Shaping a nanobody around an arginine of a Tsi6 family protein

An arginine at the end of a helix marked this site on a Tsi6 family immunity protein from Gammaproteobacteria. Beside it lay a short hydrophobic loop and another loop rich in acidic residues. All structures and outcomes here were computed predictions, and none was measured in a laboratory.

The target sequence: MKALITQALVELERFPLPWQAMVRKQLEYCFAVVLAEASPEKLEQLNIGLIAVREIDEEDPLHSLLIGIQYKLQRKFLLYAAKVRLNIR

The starting nanobody, numbered sequentially rather than by an antibody scheme: QVQLQESGGGLVQAGGSLRLSCAASGSTSSINWMGWYRQAPGKEREFVAGISWDGRTLYADSVKGRFTISRDNDTVYLQMNSLKPEDTAVYYCAAQVRRRGSRKPYKRYWGQGTQVTVSS

The target's arginine, R14, was initially met by the binder's N32, W33, Q96 and R108. Binder framework residues F47 and Y37 touched target V10 and E11, while CDR3 reached toward the acidic loop. Each step made one binder edit to the current lead, the best design so far, beginning with this sequence.

The first step, K104R in CDR3, was predicted to weaken binding greatly. The lysine had hydrogen-bonded to the backbone of target V53, rested against E55 and I56, and formed a salt bridge with E58. Arginine kept the charge, yet the complex could not be modelled with confidence, suggesting that lysine's slimmer tip mattered.

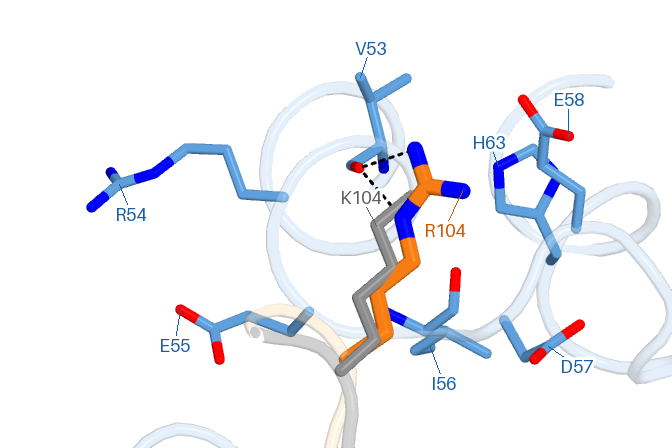
K104R beside target V53, E55, I56 and E58, with the old side chain gray, the new one orange and target residues blue. Each close-up shows one of several predicted models, with close polar atoms joined by dashes; some don't hold up in repeat predictions, and the text doesn't count them.

K104S also had a strongly negative predicted effect, leaving no reliable binding arrangement. Serine can form hydrogen bonds, but it was probably too short to replace lysine's contacts along the target.

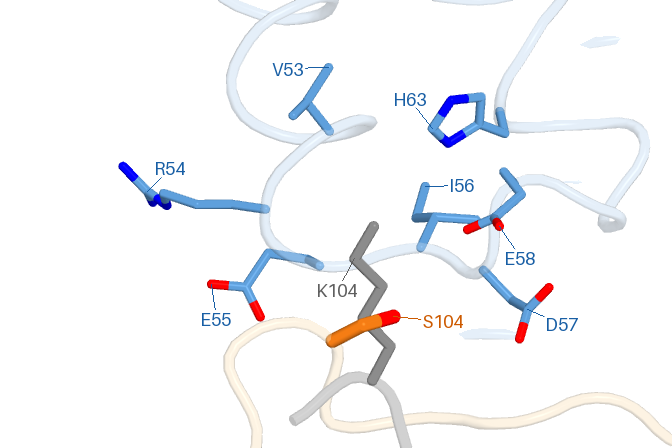
K104S near target V53, E55, I56 and E58.

With K104L, predicted affinity decreased sharply, and the binder's placement was again uncertain. Leucine offered a hydrocarbon surface for target I56, but no charge for E58 and no side-chain donor for V53.

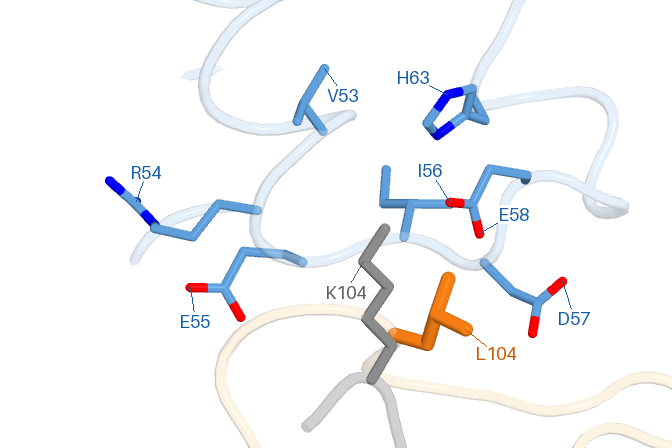
K104L laid onto the earlier design's pose, near target V53, I56 and E58.

K104T gave a much poorer predicted binder, also without a dependable model. Short, branched threonine presumably lacked the reach of lysine, which remained in the current lead.

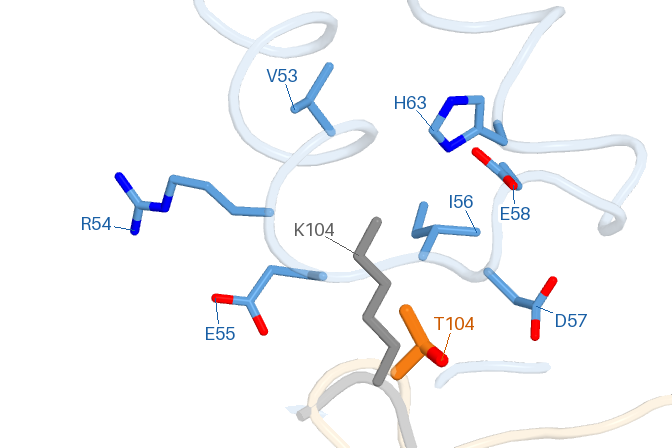
K104T alongside target V53, E55, I56 and E58.

In CDR2, L58K was expected to hurt considerably. Leucine had lain against target V10 and E13, and the variant found no convincing position. Although lysine might have paired with E13, a charge was probably a poor neighbor for the nonpolar V10.

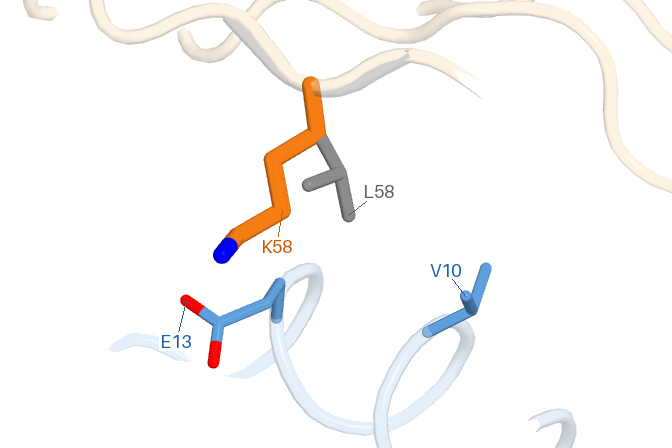
L58K laid onto the earlier design's pose, with target V10 and E13.

R103F in CDR3 was predicted to strengthen binding greatly, and it became the current lead. Both side chains only grazed target R54, so direct contact did not explain the gain, though removing a positive charge near R54 may have helped.

The surrounding contacts shifted. Binder Y37 reached target P61, while binder R108 left its contact with R14 and its salt bridge with E11, gaining contact with E59 and a backbone hydrogen bond to D57. Binder K104 lost its hydrogen bond to V53. The edit may thus have acted by changing how CDR3 sat.

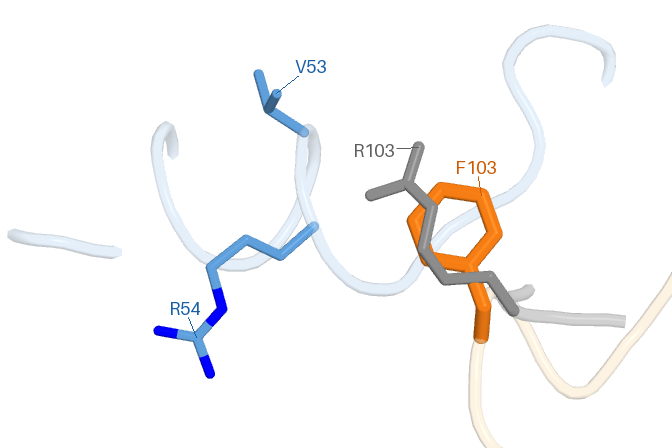
R103F next to target V53 and R54.

Next, Y106L in CDR3 lowered predicted affinity steeply. The tyrosine had covered the target's hydrophobic F15, P16 and L17. Leucine left the complex poorly defined, perhaps because it could not match the breadth of an aromatic ring.

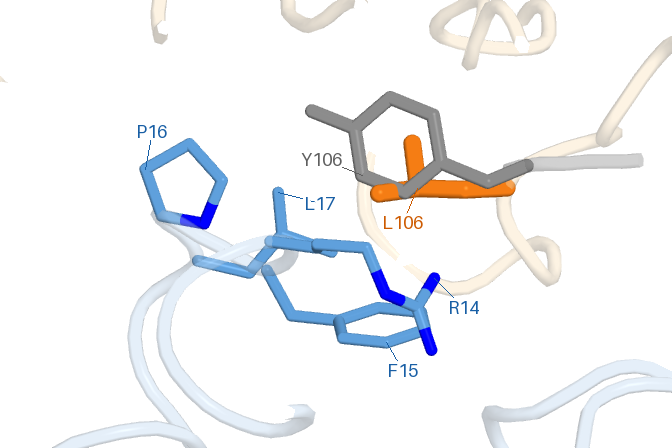
Y106L at target F15, P16 and L17.

The predicted effect of K107Y, one residue along, was strongly negative. Lysine had formed a salt bridge with target D57, which neutral tyrosine could not reproduce. That loss plausibly contributed to the absence of a trustworthy model.

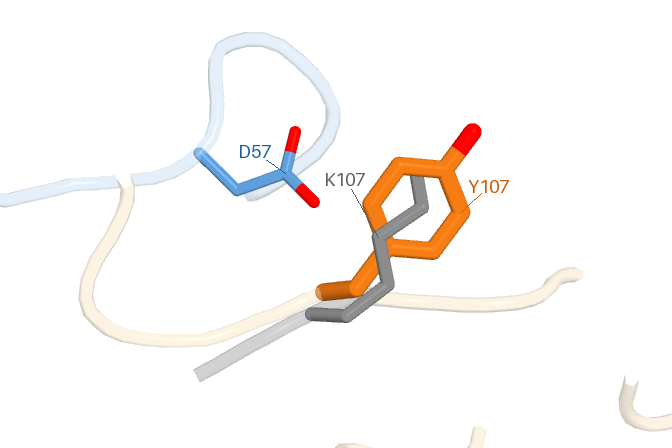
K107Y laid onto the earlier design's pose, beside target D57.

R108K, also in CDR3, made a far poorer predicted binder. The arginine had contacted target E59, formed a salt bridge with D60 and made the backbone hydrogen bond to D57, despite lying near the like-charged R14. With lysine, no clear arrangement emerged. Charge alone was evidently insufficient, and arginine's broad, flat end may have mattered.

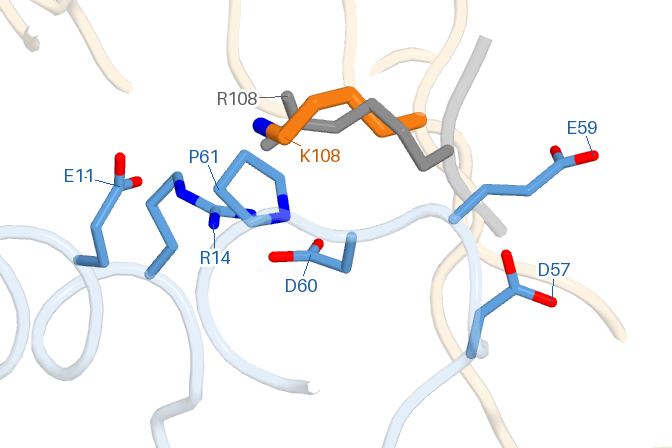
R108K among target R14, D57, E59, D60 and P61.

Y106R was expected to hurt badly, and its placement could not be trusted. It replaced the ring over target F15, P16 and L17 with a flexible, charged side chain. Together with the leucine result, this suggested that the patch favored an aromatic partner.

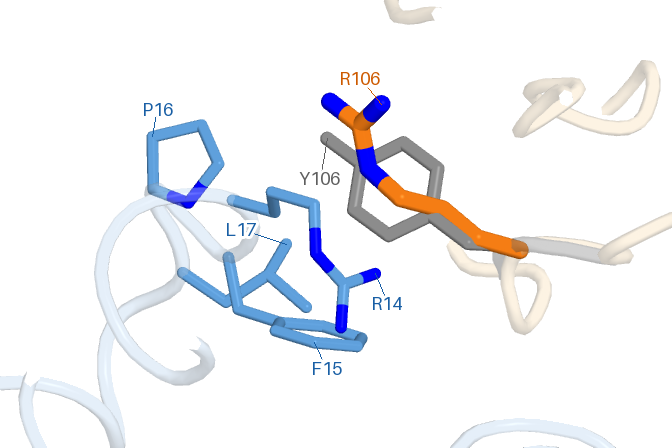
Y106R laid onto the earlier design's pose, near target F15, P16 and L17.

For R56P in CDR2, predicted affinity decreased greatly. The arginine had formed a salt bridge with target E13 at the start but only brushed it in the current lead, and proline made no lasting contact. So small a loss hardly explained the outcome. Proline's rigid backbone may have distorted the loop.

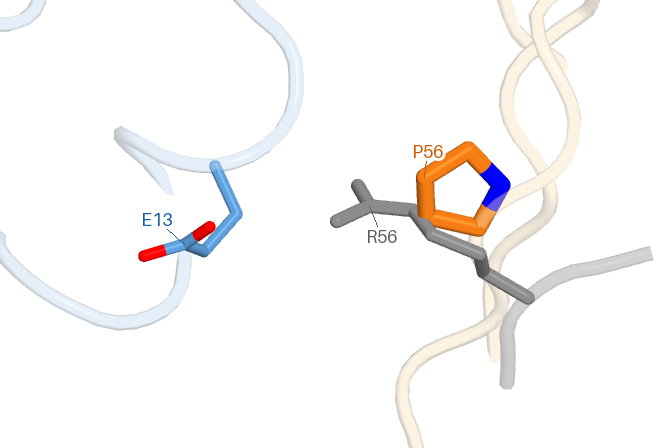
R56P near target E13.

K104V was predicted to weaken binding severely. In the current lead, the lysine lay along target R54, E55 and I56, whereas valine held no steady contact. Binder Y37 also lost its nonpolar contacts with E11 and P61, and binder R108 its contact with E59. Lysine's long chain therefore seemed to help seat the wider interface, even without its original polar bonds.

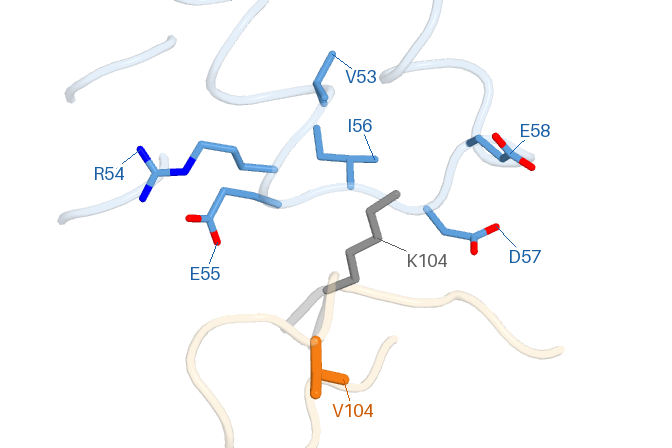
K104V facing target R54, E55 and I56.

F103N had a negative predicted effect, so phenylalanine stayed. The faint contact with target R54 disappeared, as did binder L58's contact with V10 and binder R108's backbone bond to D57. Since asparagine was also neutral, lack of charge did not seem sufficient here. The ring may have supported the shape of CDR3.

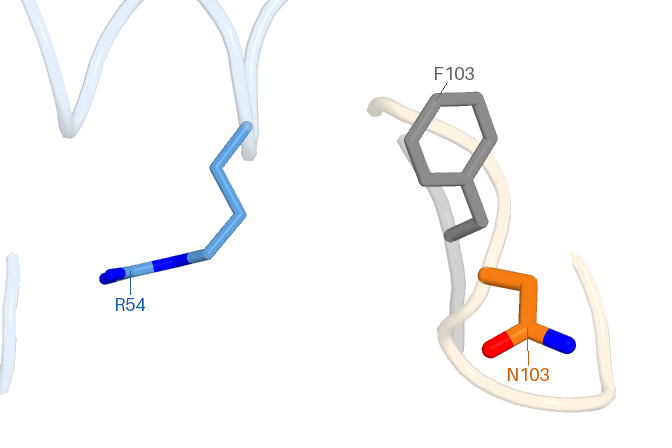
F103N beside target R54.

At the base of CDR3, Q96G was expected to hurt substantially. Glutamine had hydrogen-bonded to target R14, including its backbone, and glycine gave no credible complex. Removing the side chain probably cost an anchor and may also have loosened the loop.

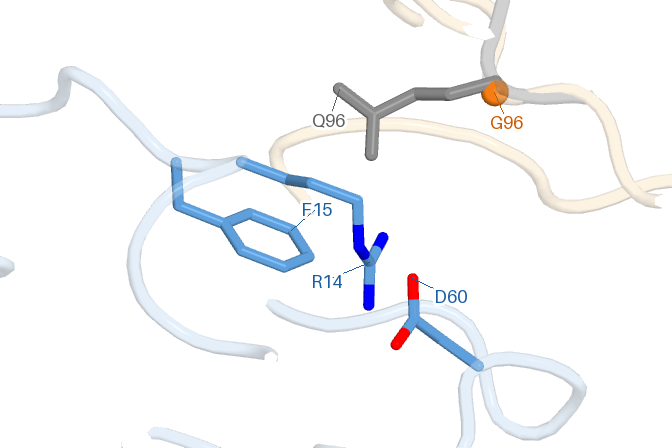
Q96G laid onto the earlier design's pose, near target R14, F15 and D60.

W33Q in CDR1 likewise produced a much poorer predicted binder, of uncertain orientation. Tryptophan had rested against target R14. Aromatic faces suit arginine's flat, charged group, and the smaller glutamine probably could not supply an equivalent surface.

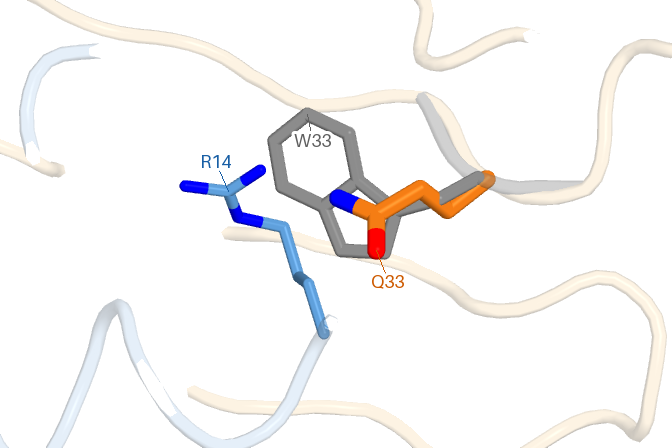
W33Q laid onto the earlier design's pose, with target R14.

With R108F, predicted affinity increased, and the variant became the current lead. Phenylalanine gave up the salt bridge with target D60 but kept the backbone bond to D57, and it nestled against R14, E59, D60 and P61. Binder Q96 traded a hydrogen bond to R14 for close contact while retaining its bond to that residue's backbone, and binder Y106 lost touch with P16. The ring probably supplied the flat surface that lysine lacked, without arginine's repulsion from R14.

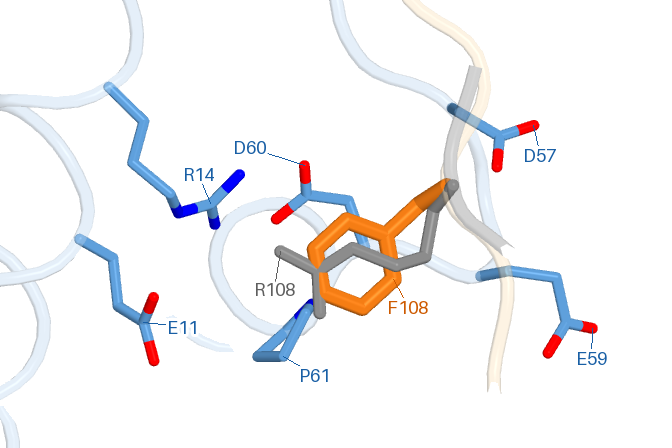
R108F among target R14, D57, E59, D60 and P61.

The best design overall carried R103F and R108F. It was a far better predicted binder than the start, with a confidently modelled interface.

Its sequence: QVQLQESGGGLVQAGGSLRLSCAASGSTSSINWMGWYRQAPGKEREFVAGISWDGRTLYADSVKGRFTISRDNDTVYLQMNSLKPEDTAVYYCAAQVRRRGSFKPYKFYWGQGTQVTVSS

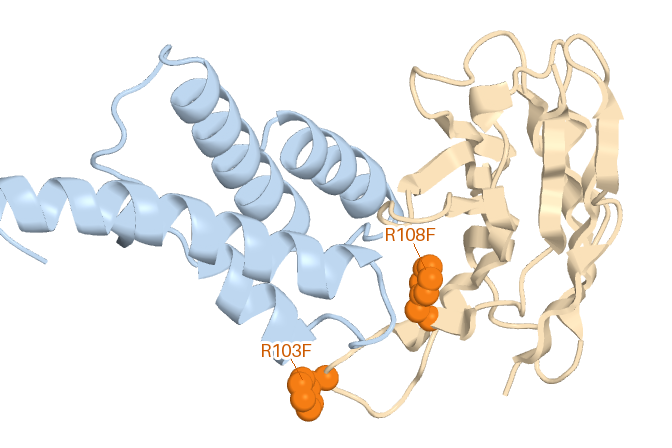
The whole final complex, with the target pale blue, the binder pale orange and the side chains changed by R103F and R108F as orange spheres.

For this target, the predictions favored surrounding R14 with neutral partners: aromatic rings at binder positions 33 and 108, and glutamine at 96 to bond with its backbone. They favored tyrosine at 106 over target F15 and L17, leucine at 58 against V10, and phenylalanine at 103 despite its slight contact. Lysine was preferred at 104, along target R54 to I56, and at 107, opposite D57. Binder Y37, F47, P105 and W110 also contributed contacts but were never varied.

The changes to avoid, by these predictions, were replacing either lysine, shrinking the partners of R14, putting charge against the hydrophobic patches and introducing proline at binder position 56. Even beside an acidic loop, positive charge was not always preferred, and swaps between lysine and arginine were poorly tolerated at both positions tried.